Designing a nanobody against a bacterial DUF1036 protein

The target is a bacterial DUF1036 domain-containing protein, possibly just one domain of it.

Target sequence: MSLRFKNGYPSTIWTMIEWYHPGCPDGGDWEKAGWWKIDPGGSAIVYGDDLEDVNRYWYFYAQAADGAYWAGPYDEIVPYIAFDWCSNTANSNSFEIGMRELDINDNDDYTLTFVP

Starting nanobody, numbered sequentially along the chain: DVQLVESGGGVVQPGGSLRLSCVASGYTFGIADMGWYRQAPGKEREKVAHIYSGGRTNYADSAKGRFTISRDESKNTVYLQMNSLRPEDTAAYYCRARILLSDDDYWGQGTLVTVSS

Every structure described here, and every conclusion about binding, is a computational prediction rather than a measurement.

1. Would G55L make the binder better? Probably not; it is predicted to be worse than its parent, the starting design. Gly55 in the binder's CDR2 only grazes the target's Tyr69. Leucine packs against that ring, but neighbouring Gly54 loses its backbone hydrogen bond to the target's Tyr61. The loop may need glycine's conformational freedom to place that bond.

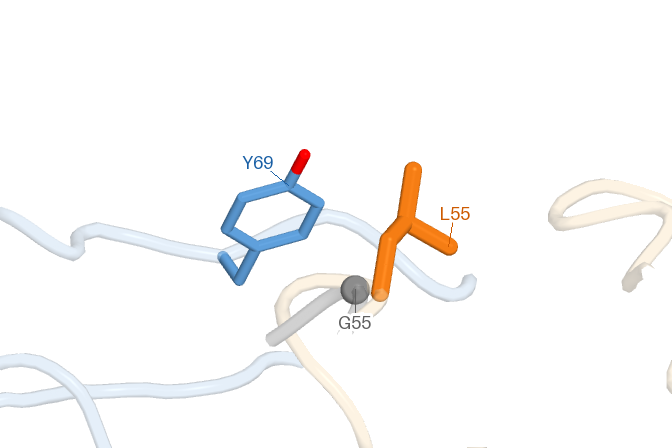
G55L beside the target's Tyr69, with the old side chain gray, the new one orange and target residues blue. The close-ups each come from a single predicted structure, whose polar contacts are dashed; only those that persist from model to model count as bonds in the text.

2. Does A32Q make the binder stickier to the target? No, it is predicted to be far less sticky. Ala32 in CDR1 rests against the target's Tyr80 and Phe95, whereas with glutamine no reliable binding pose emerges. A longer, polar side chain plausibly cannot fit against these aromatic rings.

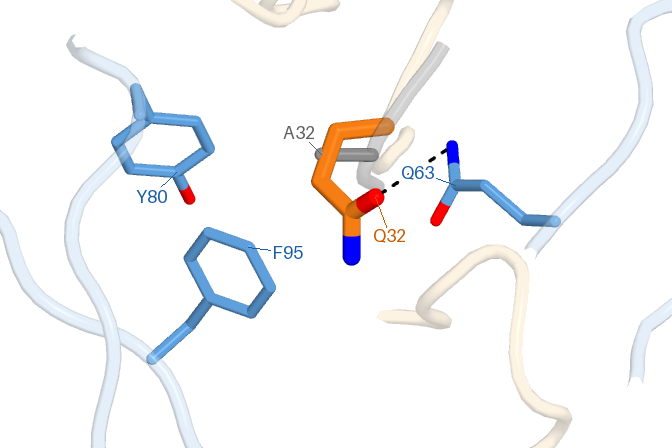
A32Q with the target's Gln63, Tyr80 and Phe95.

3. Is the binder worse than the parent after A32G? Yes, it is predicted to bind far worse. Glycine removes the methyl group that meets the target's Tyr80 and Phe95, and again the complex cannot be modelled with confidence. Together with the glutamine result, this suggests a snug site that needs filling by something small and nonpolar.

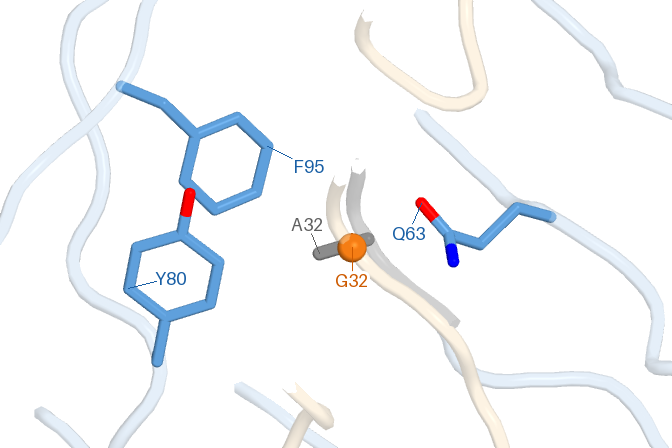
A32G with the target's Gln63, Tyr80 and Phe95.

4. Does T28S help or hurt? Neither, according to the prediction. Thr28 in CDR1 just brushes the target's Ala65, and serine makes similarly faint contact with the target's Trp14. A methyl group at the fringe of the interface seems to matter little. The parent keeps threonine.

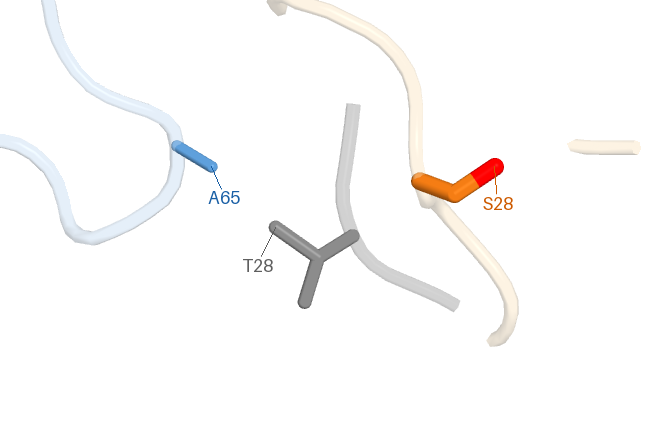
T28S near the target's Ala65.

5. Does Y52V strengthen binding? Yes, predicted binding is stronger. Valine at this CDR2 position packs against the target's Phe95, as tyrosine does. The gains appear at the binder's Arg56, which now hydrogen-bonds to the backbone of the target's Gly72 and packs against Asp75 and Gly98. The smaller side chain may let the loop settle closer while preserving the hydrophobic contact. This design becomes the parent.

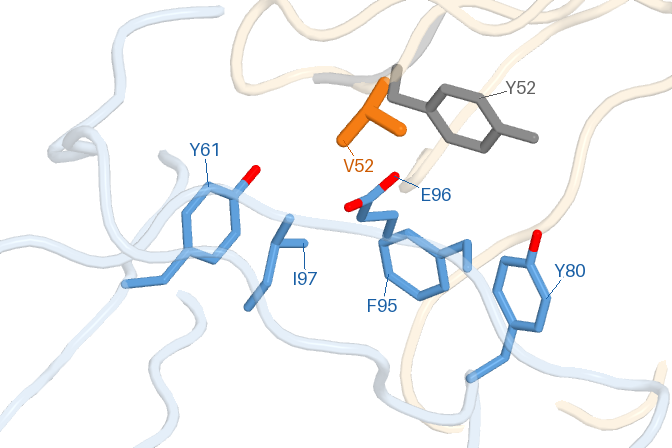
Y52V with the target's Tyr61, Tyr80, Phe95, Glu96 and Ile97.

6. Would D33V make the binder better? Probably, yes; the prediction improves. Asp33 in CDR1 packs against the target's Tyr80 and hydrogen-bonds to it. Valine gives up that bond but touches both Tyr80 and Phe95. The binder's Arg56 also trades its contact with the target's Gly98 for a hydrogen bond to the Ile97 backbone. Burying a charge is costly, so a nonpolar group probably suits this aromatic patch better. D33V joins Y52V in the parent.

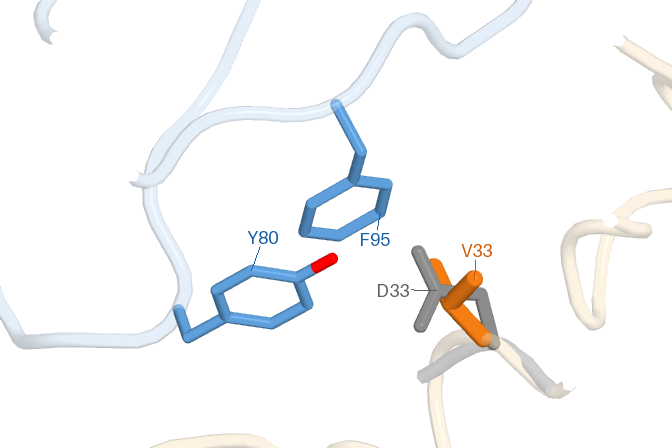
D33V with the target's Tyr80 and Phe95.

7. Does G30M make the binder stickier? No, the modelled binder is less sticky. Gly30 in CDR1 lies lightly against the target's Trp14 and Gln63, and methionine packs onto Trp14. That added contact does not explain the decline, though losing glycine could strain the loop. The parent is unchanged.

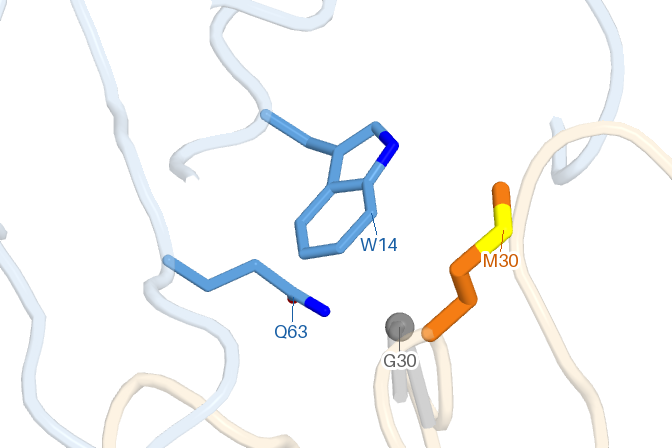
G30M with the target's Trp14 and Gln63.

8. Is the binder worse than the parent after Y27F+G54W? Yes, predicted binding is much worse. In the parent, Tyr27 in CDR1 hardly reaches the target's Lys37, while Gly54 in CDR2 makes the backbone hydrogen bond to the target's Tyr61. The variant has no dependable pose. Crowding by tryptophan is a plausible cause, but the two substitutions cannot be judged separately.

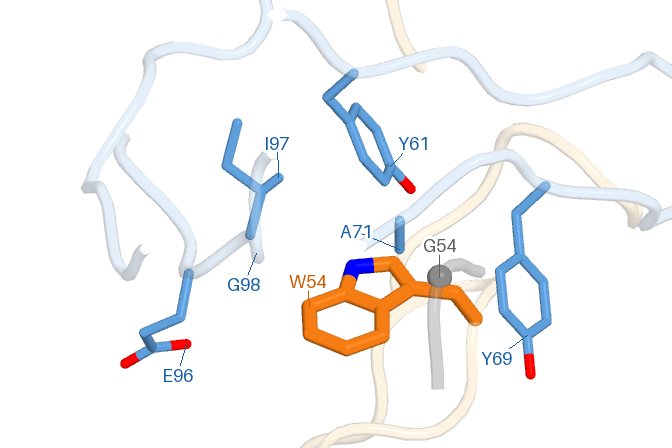
G54W with the target's Tyr61, Tyr69, Ala71, Glu96, Ile97 and Gly98.

9. Does F29Y+V52D help or hurt? It hurts badly in the prediction. The parent's Phe29 in CDR1 packs against the target's Ala65, and its Val52 against the target's Phe95. After the changes, the binder's placement is uncertain. Both make a nonpolar contact more polar, one with a hydroxyl and one with a charge, so either or both could be responsible.

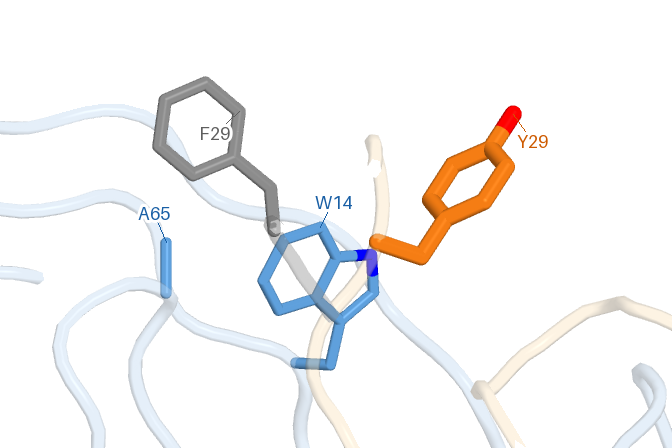
F29Y with the target's Trp14 and Ala65.

10. Does L101V strengthen binding? No, binding is expected to weaken. Leu101 in CDR3 packs against the target's Trp35 and Ala82 and forms a backbone-to-backbone hydrogen bond with Tyr80. Valine keeps that packing and adds the target's Ile81, but the bond to Tyr80 passes to the binder's Ser102. The shift suggests that leucine's particular shape seats the loop better. The parent retains Leu101.

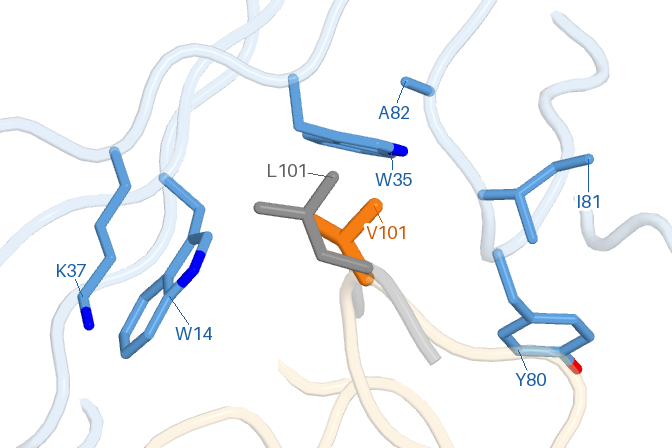
L101V with the target's Trp14, Trp35, Lys37, Tyr80, Ile81 and Ala82.

11. Would Y27D+S53I make the binder better? Probably, yes; the pair is predicted to improve on the parent. Position 27 in CDR1 goes from grazing the target's Lys37 to having no consistent contact, so no salt bridge accounts for the gain. In CDR2, Ser53 packs against the target's Gln63, and the larger isoleucine covers Gly67 as well. That broader packing may help, but neither substitution can be credited alone. Both enter the parent.

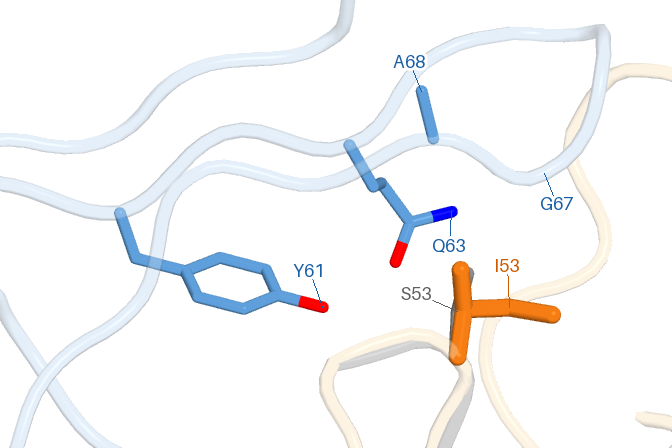
S53I with the target's Tyr61, Gln63, Gly67 and Ala68.

12. Does V33F+L101F make the binder stickier? No, it is predicted to be much less sticky. The parent's Val33 sits against the target's Tyr80 and Phe95, while its Leu101 meets Trp35 and Ala82 and bonds to the Tyr80 backbone. With phenylalanine at both positions, no convincing pose is found. The rings may be too bulky, although this trial cannot say which matters.

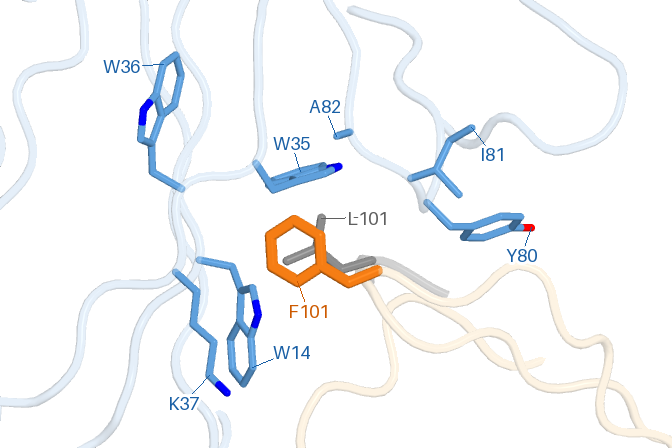
L101F with the target's Trp14, Trp35, Trp36, Lys37, Tyr80, Ile81 and Ala82.

13. Is the binder worse than the parent after G54A+R98K? Yes, it is predicted to bind worse. Alanine at 54 packs against the target's Tyr61 and Tyr69 but lacks glycine's backbone hydrogen bond to Tyr61. Lysine at 98 in CDR3 keeps arginine's packing on the target's Tyr80 but loses its hydrogen bond to Asn93. The binder's Arg56 also loses its salt bridge to the target's Glu96. These polar losses probably outweigh the new packing, though each substitution's share is unknown.

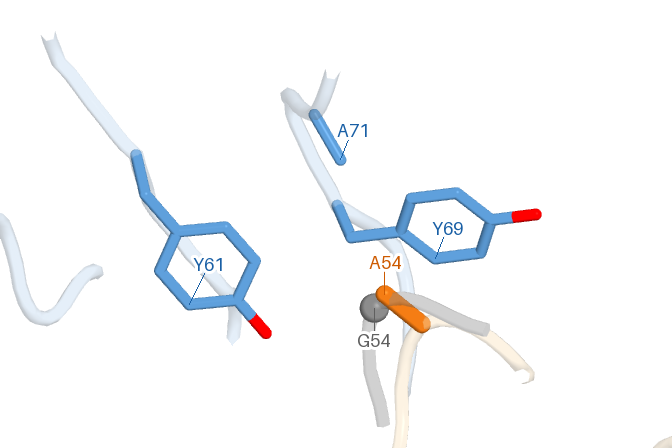
G54A with the target's Tyr61, Tyr69 and Ala71.

14. Does I53G help or hurt? It hurts predicted binding. The binder's Ile53 packs against the target's Gln63 and Gly67, whereas glycine only skims those residues, Tyr61 and Tyr69. This supports a useful space-filling role for isoleucine, without settling how much it contributes relative to the original serine. Ile53 stays.

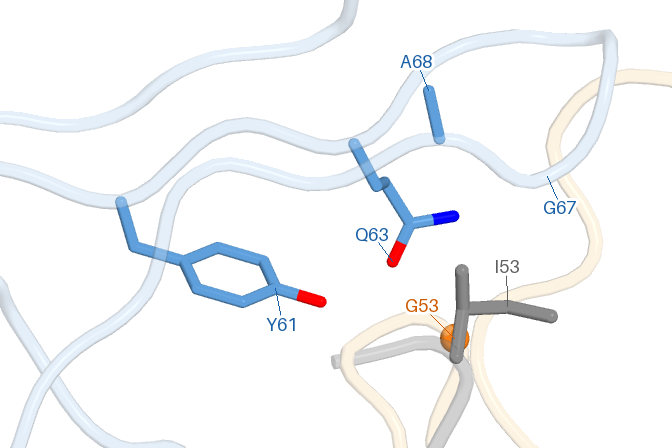
I53G with the target's Tyr61, Gln63, Gly67 and Ala68.

15. Does S102R strengthen binding? No, computed binding is weaker. Ser102 in CDR3 makes glancing contact with the target's Tyr80 and Ile81, and arginine only brushes Tyr80. Elsewhere, the binder's Phe29 gains packing on the target's Trp14, and the binder's Asp103 gains a hydrogen bond to the target's Asn93. These contacts leave the decline unexplained, and the parent keeps serine.

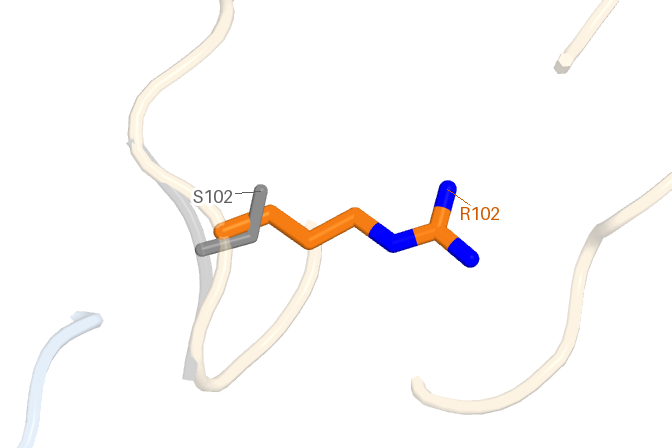
S102R, with no target residue close enough to be drawn.

16. Would L101F make the binder better? Probably not; it is predicted to be far worse. Phenylalanine keeps leucine's contact with the target's Trp35 and the backbone bond to Tyr80, but swaps Ala82 for Trp14. The binder's Phe29 also picks up the target's Thr12, Trp14 and Lys37, hinting that the larger ring displaces the binder. With valine also worse, this site appears to select for shape as well as hydrophobicity. L101F alone could account for the result of trial 12, leaving the effect of V33F unknown.

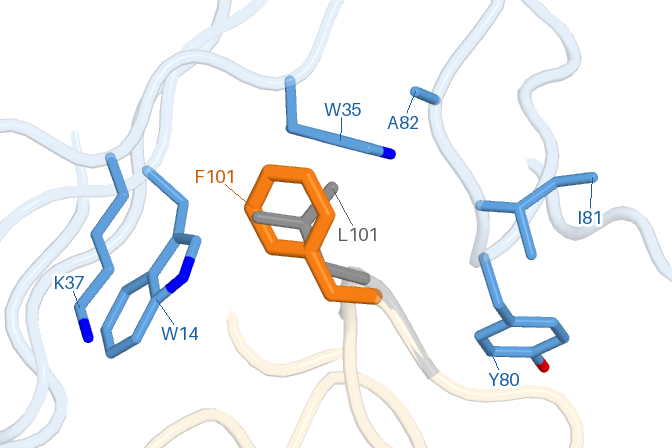
L101F with the target's Trp14, Trp35, Lys37, Tyr80, Ile81 and Ala82.

The best design overall comes from trial 11 and carries Y27D+D33V+Y52V+S53I. It is predicted to bind far better than the starting nanobody, and its interface is modelled with confidence.

Final sequence: DVQLVESGGGVVQPGGSLRLSCVASGDTFGIAVMGWYRQAPGKEREKVAHIVIGGRTNYADSAKGRFTISRDESKNTVYLQMNSLRPEDTAAYYCRARILLSDDDYWGQGTLVTVSS

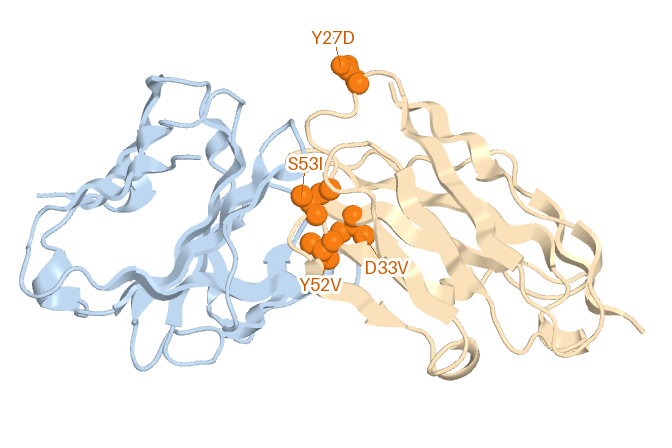
The whole final complex, with the target pale blue, the binder pale orange and the side chains that differ from the start as orange spheres.

What does this target want from a binder? The predictions favor compact, nonpolar side chains against its Tyr80 and Phe95: alanine at binder position 32 and valine at 33 and 52. In CDR3, leucine at 101 best suits the target's Trp35 and Ala82. The binder's Leu100, never varied, spans the target's Trp14, Trp35, Gln63, Tyr80 and Phe95 and appears central. Isoleucine at 53 covers the target's Gln63 and Gly67, and phenylalanine at 29 covers Ala65.

The favored design surrounds this packing with polar contacts. The backbones of binder residues Ile31, Gly54 and Leu101 hydrogen-bond to the target's Gln63, Tyr61 and Tyr80, respectively. The binder's Arg56 forms salt bridges with the target's Asp75 and Glu96 and bonds to the Gly72 backbone. Its Arg98 bonds to the target's Asn93, and its framework Arg71 to the target's Gly67 backbone.

The predictions argue against replacing the binder's Ala32 with glycine or glutamine, Leu101 with valine or phenylalanine, Ile53 with glycine, or Ser102 with arginine. They also favor keeping glycine over a large side chain at 30 and 55, and less certainly at 54, which changes only in paired substitutions. Extra contacts alone are a poor guide here: the favored side chains seem to fit the aromatic surface while leaving the loops' backbone hydrogen bonds in place.